The starting design is a 123-residue nanobody that sits against a helix and the adjoining loops of a putative glutaredoxin from Metakinetoplastina, using CDR2, CDR3 and part of its framework.

Target: MNNALDPAKAPQFLDMMLRRNKMVMVSATYCQFCTKLKMLLIELKHRFVSLEIDIIPNGREVFAEVVGRTGVHTVPQVFLNGKYFGGYDELVAMYRAGHLSAEIERG

Starting design: EVQLLESGGGEVQPGGSLRLSCAASGFTLSDFLMSWYRQAPGKQREWVSTIFPDGRINYAESVKGRFTISRDNAKNTLYLQMSSLRAEDTAVYYCATWDPAALDITTLDGVYWGQGTLVTVKP

This is the structural model for those sequences.
């Protein structure tokens, strides 16, 4: 796993990021919904790591790997404890229902 | 022109089996990730399974162990073998592909869908 940043190793890179971090957001820097969701999580004081697929080496291959695992073709995509947790609409719906933080802590 | 054409749907008793096919034209199926989705009446489209160009496969938890995705590259055709079918599997099944060179990844533009094939699992 020591060359997980190698573009040809997108599955290994993604596995490493998901393993090392409780919450990972697959994101793009120009994406308004990504920014809105980051701001919400920061306000709620939940830590996360973002993978900015428009910047990281081989971001298209990493995103293709994400799509192949989740079936979701858009950003943001949030993973919690290595599992797909939701995108913008899903997390905002949990927030509006009053239980987003509880779902994140339950894990 | 990219076209996807599903077939093989029908009615089946609980516990039964069906094989769905998705004939692809206008592109080489093995060069792209290929997926199955399903949509039950009144529900959102749900991801079922993906096969990657390199042959790796992923399944949604709800179908793991019961469904098998495969492809025949010589026939340019994707398959979904379904077994141990349950009432909750009743849906229109779609095959889909996504061109990574396509448009804005913040939208669904660039996803190609088939017309769908109906699977009904009797109560």
């Amino acid at each position: 796993m020591n060359n997980a940043l190698d573009p040809a190793k997108a599955p290994q890179f993604l596995d490493m990021m998901l393993r090392r971090n409780k919450m990972v957001m697959v994101s793009a820097t120009y994406c308004q919904f990504c920014t809105k969701l980051k701001m919400l999580l920061i306000e709620l004081k939940h830590r996360f790591v973002s993978l900015e697929i428009d910047i990281i080496p081989n971001g298209r291959e990493v995103f293709a790997e994400v799509v192949g695992r989740t079936g979701v073709h858009t950003v943001p995509q949030v993973f919690l404890n290595g599992k797909y947790f939701g995108g913008y609409d899903e997390l905002v719906a949990m927030y509006r229902a009053g239980h987003l933080s509880a779902e994140i802590e339950r894990g | 022109e990219v076209q996807l054409l599903e077939s093989g749907g029908g009615e089946v008793q609980p516990g039964g089996s069906l094989r769905l096919s998705c004939a692809a034209s206008g592109f080489t199926l093995s060069d792209f990730l290929m997926s199955w989705y399903r949509q039950a009446p009144g529900k959102q489209r749900e991801w079922v399974s993906t096969i990657f160009p390199d042959g790796r496969i992923n399944y949604a938890e709800s179908v793991k162990g019961r469904f098998t995705i495969s492809r025949d590259n010589a026939k340019n055709t994707l398959y979904l073998q379904m077994s141990s079918l349950r009432a909750e599997d009743t849906a229109v099944y779609y095959c889909a592909t996504w061109d990574p060179a396509a448009l804005d990844i913040t939208t669904l533009d660039g996803v190609y869908w088939g017309q769908g094939t109906l699977v009904t699992v009797k109560p």

All structures and changes in binding described here come from computation, not experiment. Numbering runs sequentially along each chain and follows no antibody scheme.

In CDR2, Arg56 forms a salt bridge with target Glu65, Phe52 lies over target Glu65 and Gly68, and Thr50 and Asn58 hydrogen-bond to that glycine's backbone. Framework residues Tyr37 and Trp47 cover the end of the target helix and the loop beyond it. CDR3 reaches from the helix to target Tyr30, Cys31 and Ile53. Each variant is compared with the current lead, initially this design.

R56F replaces the CDR2 arginine that pairs with target Glu65. Predicted binding is much weaker, and the binder cannot be placed reliably. Phenylalanine has no charge to offer the glutamate, so the missing salt bridge probably contributes.

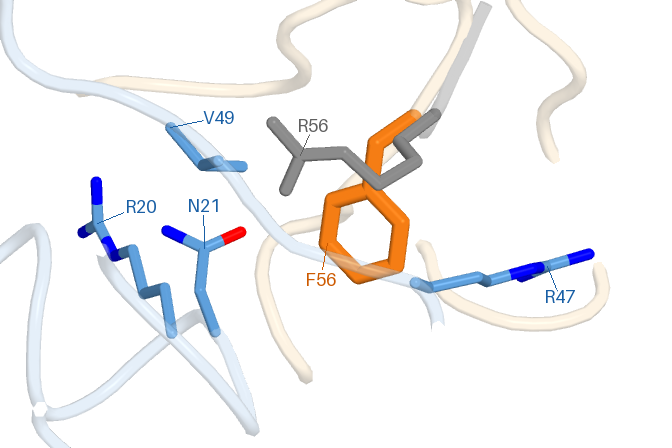
R56F, with the earlier binder overlaid on the new pose: old side chain gray, new one orange, and target Arg20, Asn21, Arg47 and Val49 blue. Dashes in these pictures mark polar contacts in a single prediction; only those that persist from model to model count as bonds in the text.

W98F and P100L alter CDR3, where Trp98 touches target Phe63, Ala64, Val67 and His73, and the Pro100 backbone hydrogen-bonds to target Arg60. Predicted affinity increases, making this the current lead. Phe98 keeps the helix contacts but leaves His73, while Leu100 keeps the hydrogen bond and rests against target Arg60 and Glu61. Binder Ile105 gains a backbone hydrogen bond to target Tyr30 and loses Phe63. A smaller ring may fit the helix more comfortably.

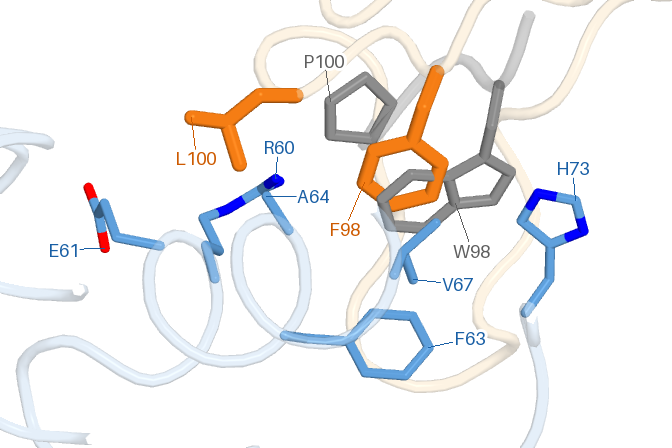
W98F and P100L beside target Arg60, Glu61, Phe63, Ala64, Val67 and His73.

L100P restores proline in place of the leucine lying against target Arg60 and Glu61. Predicted binding is essentially unchanged, and the current lead stays. Proline preserves the backbone hydrogen bond and trades Glu61 for target Ala64. Since either residue serves, the preceding gain likely comes from W98F.

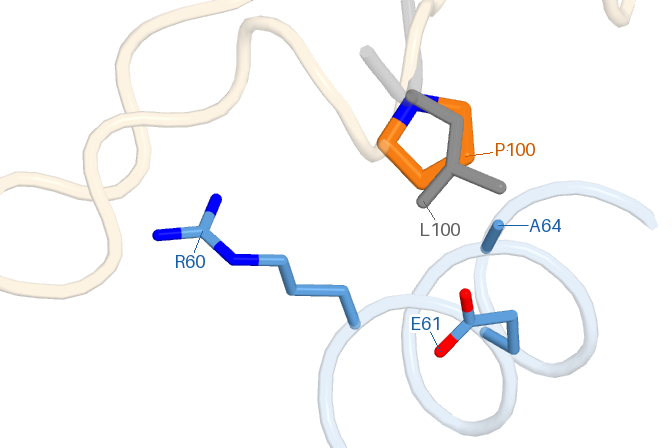
L100P with target Arg60, Glu61 and Ala64.

The next variant combines F32Y, F98M and L100P. Binder Phe32, in CDR1, has no lasting target contact, Phe98 touches target Phe63, Ala64 and Val67, and Leu100 meets Arg60 and Glu61. The result is a predicted gain, and all three edits carry forward. Met98 covers the same patch, Tyr32 stays off the interface, and binder Leu103 and Ile105 now reach target Phe63, although Ile105 loses its bond to Tyr30. Flexible methionine may help the loop settle, but its effect cannot be separated from that of F32Y.

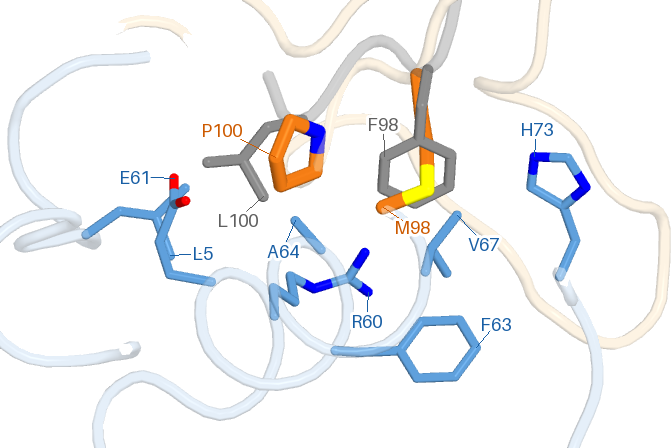
F98M and L100P near target Arg60, Glu61, Phe63, Ala64 and Val67.

Y32L changes that noncontacting CDR1 residue, and F52Q replaces the CDR2 ring over target Glu65 and Gly68. Together they are predicted to weaken binding greatly, and no dependable pose emerges. Glycine leaves the helix backbone open to a flat ring, which polar glutamine may replace poorly, though Y32L could also disturb the binder.

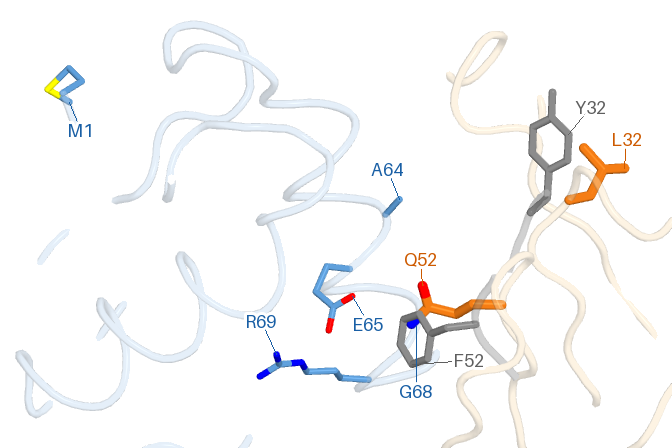
F52Q and Y32L with target Ala64, Glu65, Gly68 and Arg69.

R56K substitutes lysine for an arginine that now touches target Pro11, pairs with Glu65 and lies near the like-charged Arg69. Predicted affinity decreases sharply. The binder's placement becomes uncertain, suggesting that positive charge alone is insufficient and that arginine's reach or broad guanidinium group matters.

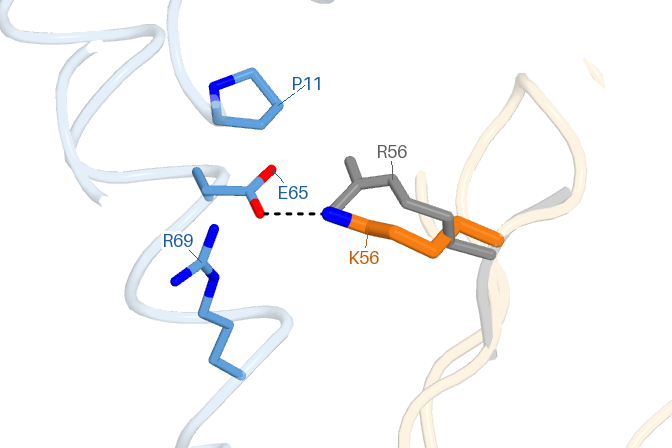
R56K with target Pro11, Glu65 and Arg69.

L33V shortens a CDR1 residue resting on target Ala64, while T106I changes a CDR3 residue that grazes target Tyr30. Predicted affinity holds about level, and neither edit is kept. Ile106 sits more fully against Tyr30, whereas Val33 only skims the target, so small opposing effects may cancel.

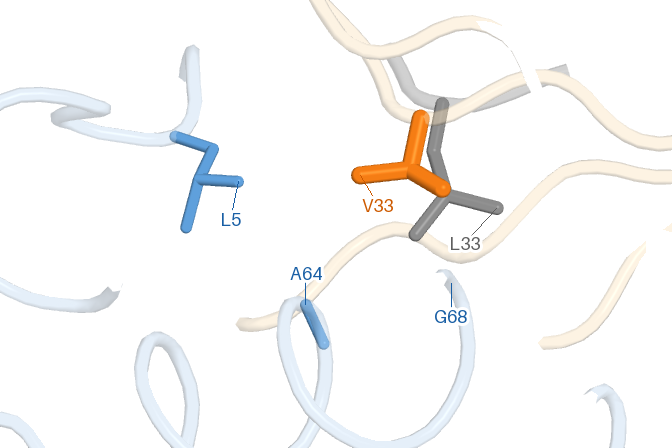
L33V near target Leu5, Ala64 and Gly68.

A101S adds a hydroxyl to a CDR3 residue in marginal contact with target Arg60. There is no appreciable predicted change, and the current lead stands. Serine remains just as peripheral, which probably explains the tolerance.

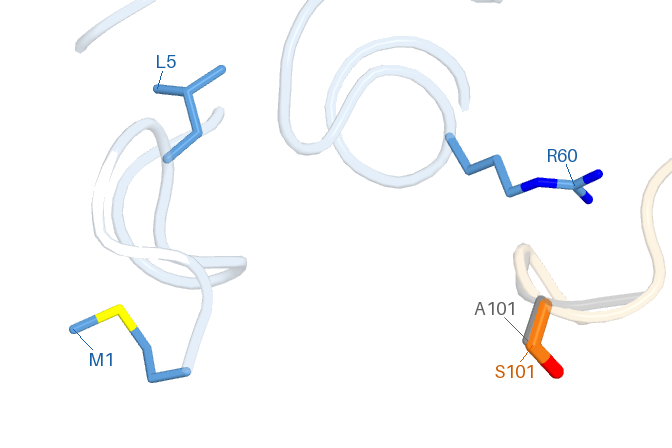
A101S with target Met1, Leu5 and Arg60.

F52R and R56E replace the binder ring over target Glu65 and Gly68 and the arginine paired with Glu65. The predicted loss is large, with no trustworthy pose. In the original arrangement Glu56 would face another negative charge, and an arginine at binder position 52 apparently cannot compensate.

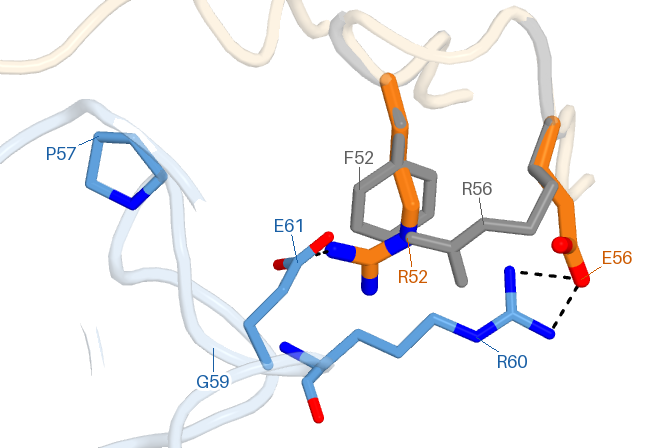
F52R and R56E, with the earlier binder overlaid on the new pose, near target Pro57, Gly59, Arg60 and Glu61.

L103E puts an acid in place of the CDR3 leucine that touches target Phe63 and hydrogen-bonds through its backbone to target Arg60. Predicted binding is far weaker. Glu103 merely brushes Arg60 and forms no salt bridge, while binder Pro100 and Ile105 also lose packing. A carboxylate seems ill suited to this nonpolar site, despite the positive charge nearby.

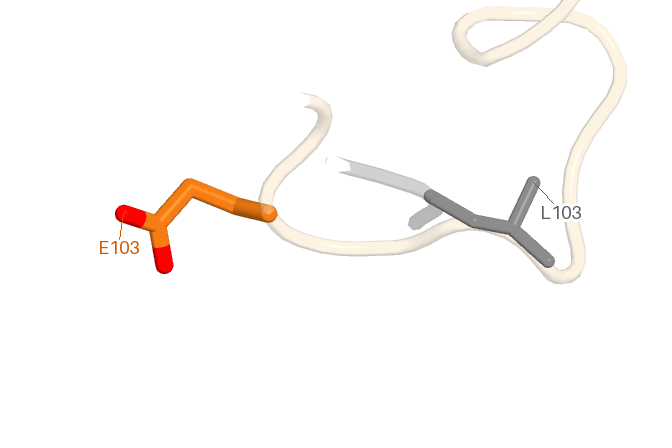
L103E, with the earlier binder overlaid on the new pose and no target residue near enough to draw.

M98V and A102S change the binder methionine on target Phe63, Ala64 and Val67 and an alanine at the edge of target Arg60. Predicted affinity is lower. Val98 retains only Ala64, Ser102 makes no stable contact, and binder Pro100 loses its hydrogen bond to Arg60. Short, branched valine probably cannot span the patch, although A102S may contribute.

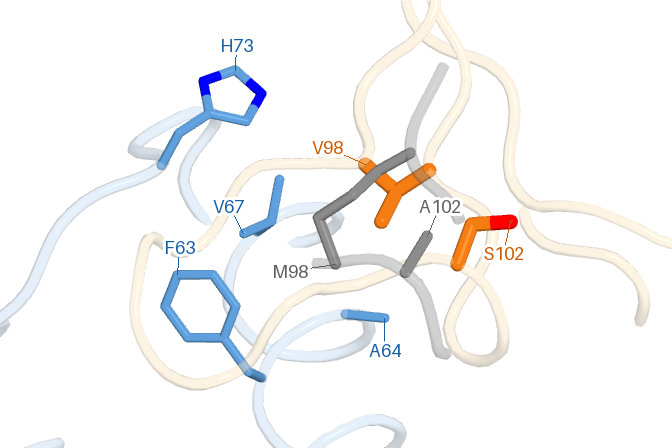
M98V and A102S with target Phe63, Ala64, Val67 and His73.

L103A trims the binder leucine that lies against target Phe63 and bonds to Arg60. This edit is predicted to weaken binding substantially. Ala103 keeps the backbone hydrogen bond but no longer reaches Phe63, which suggests that the nonpolar side chain matters in its own right.

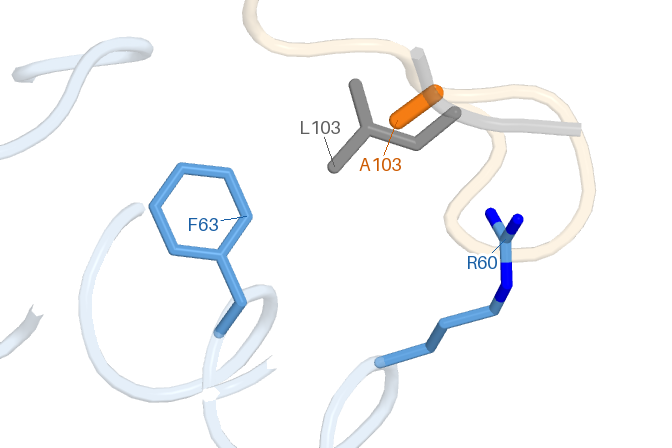
L103A beside target Arg60 and Phe63.

T106V exchanges a hydroxyl for a methyl on the binder residue that grazes target Tyr30. Predicted binding stays about the same, and the edit is not retained. Valine makes equally light contact, so the hydroxyl appears dispensable.

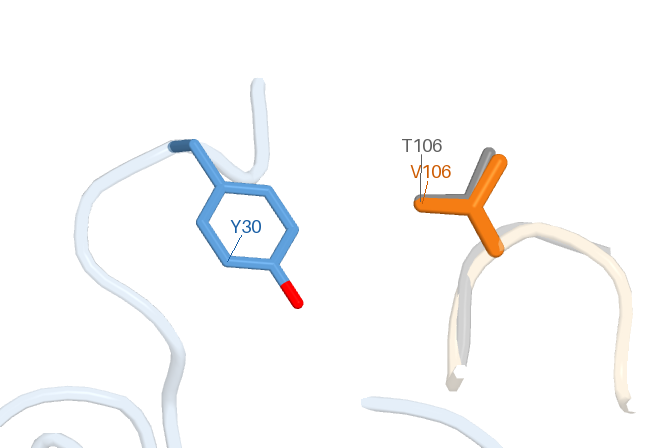
T106V beside target Tyr30.

F52L, R56K and P100G alter binder residues that respectively cover target Glu65 and Gly68, engage Pro11 and Glu65, and meet Arg60 and Ala64. Predicted affinity is far lower, and the complex has no well-defined arrangement. R56K alone could account for this, so the cost of removing the ring or loosening CDR3 with glycine is unresolved.

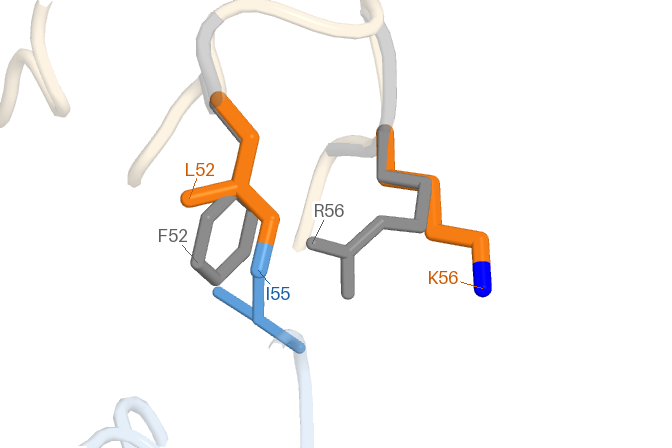
F52L and R56K, with the earlier binder overlaid on the new pose, near target Ile55.

M98A and P100L replace the binder methionine on target Phe63, Ala64 and Val67 and the proline on Arg60 and Ala64. A large predicted loss follows, without a reliable pose. Because leucine is tolerated at position 100 alongside Phe98, the likelier cause is that alanine leaves the hydrophobic patch uncovered.

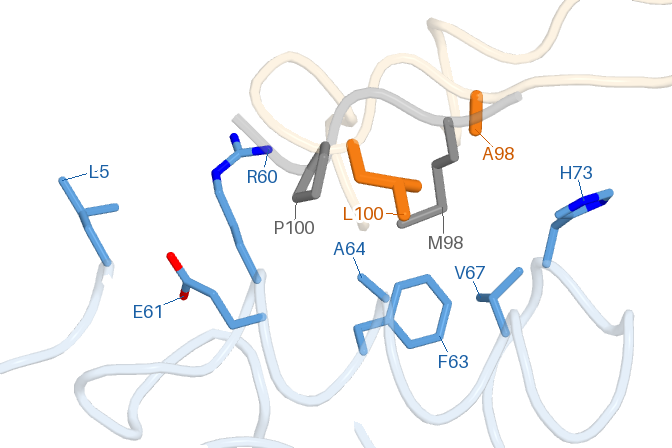
M98A and P100L with target Arg60, Glu61, Phe63, Ala64 and Val67.

T50L and R56Y change the CDR2 residues that hydrogen-bond to target Gly68 and pair with target Glu65. Predicted affinity decreases steeply, and the binder's position is unresolved. Leucine cannot supply the side-chain hydrogen bond, nor tyrosine the salt bridge, so either edit could be responsible.

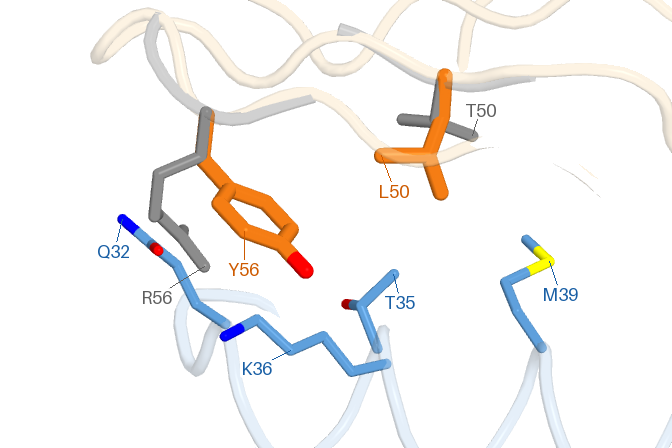
T50L and R56Y, with the earlier binder overlaid on the new pose, near target Gln32, Thr35, Lys36 and Met39.

L108G removes a CDR3 side chain that leans on target His73. Predicted binding is stronger, and this variant becomes the current lead. Gly108 scarcely meets target His73 and Thr74, but binder Tyr37 now hydrogen-bonds to His73, Leu103 packs against it, and Asn58 regains its bond to the target Gly68 backbone. Less bulk or greater backbone freedom may let the neighbors close around the histidine.

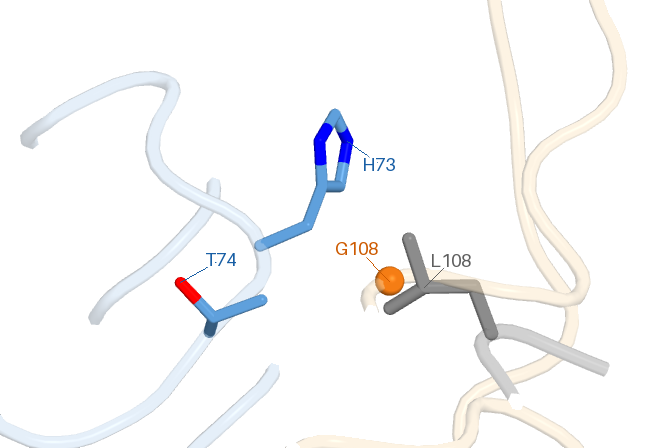
L108G with target His73 and Thr74.

L103F, T106D and T107G fall in CDR3, where Leu103 touches target Phe63 and His73, Thr106 rests on target Tyr30, and Thr107 skims target Thr74. The combination brings a large predicted loss. Phe103 keeps Phe63 and the Arg60 bond but exchanges His73 for target Ile53, while binder Ile105 loses Ile53 and Phe63. Asp106 and Gly107 make no persistent contact. The larger ring may displace Ile105, though the added charge and flexibility could matter too.

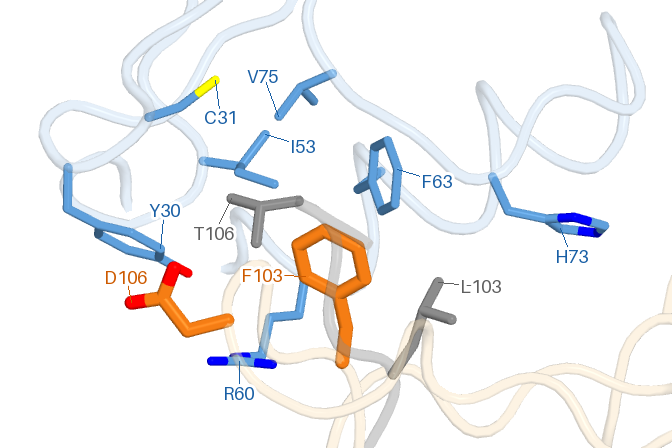
L103F and T106D near target Tyr30, Ile53, Arg60, Phe63 and His73.

R56K, M98T and L103V replace the binder residues on target Pro11 and Glu65, on Ala64 and Val67, and on Phe63 and His73, respectively. Predicted affinity is much lower. Lys56 keeps the salt bridge but loses Pro11, Thr98 shifts to His73, and Val103 retains only its backbone bond to target Arg60. Binder Thr50 also loses its hydrogen bond to target Gly68. The shorter side chains probably leave the helix poorly covered, with no single edit isolated as the cause.

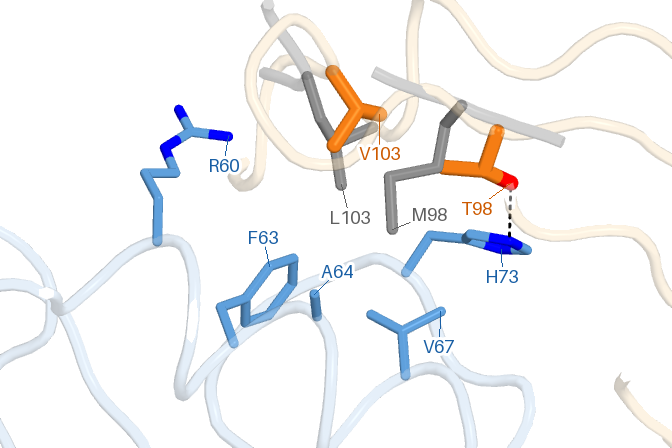
M98T and L103V with target Arg60, Phe63, Ala64, Val67 and His73.

The best design overall is the L108G variant, which differs from the start by F32Y, W98M and L108G. Its predicted binding is much stronger than that of the starting design, and its interface is modelled with confidence.

Final design: EVQLLESGGGEVQPGGSLRLSCAASGFTLSDYLMSWYRQAPGKQREWVSTIFPDGRINYAESVKGRFTISRDNAKNTLYLQMSSLRAEDTAVYYCATMDPAALDITTGDGVYWGQGTLVTVKP

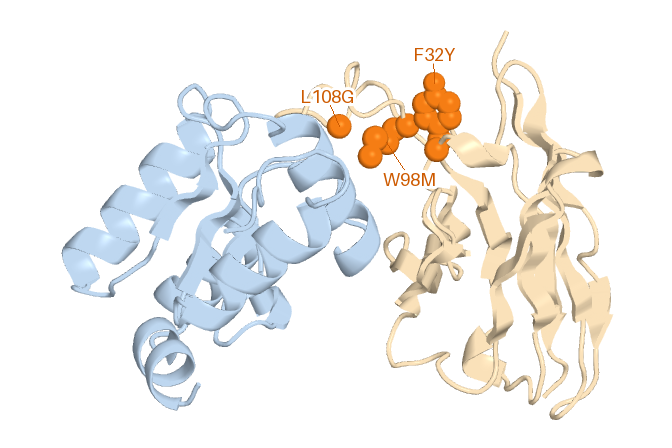
The final complex, with the target pale blue, the binder pale orange and side chains that differ from the start as orange spheres.

Against this target, the predictions favor a binder that covers the helix from Arg60 to Thr70 and closes around His73. In CDR2 they favor arginine at position 56, reaching target Glu65 and Pro11; every variant that replaces it, even with lysine, shows a large predicted loss. An aromatic ring at binder position 52 and a small hydrogen-bonding residue at 50 appear to suit the surface around target Gly68, although both are changed only alongside other edits. Binder Tyr37, Trp47 and Asn58 complete this side of the modelled interface and are never varied.

In CDR3, the predictions favor nonpolar side chains of moderate size: methionine at 98 over target Ala64 and Val67, and leucine at 103 against target Phe63 and His73. The unvaried binder Ile105 sits among target Ile53, Phe63 and Val75, and glycine is preferred to leucine at binder position 108. Target Arg60 is held through the binder's backbone, and there is latitude for proline or leucine at 100, alanine or serine at 101, and threonine, valine or probably isoleucine at 106. The changes to avoid, by these predictions, are replacing Arg56, placing a short side chain at 98, and shortening Leu103 or making it acidic.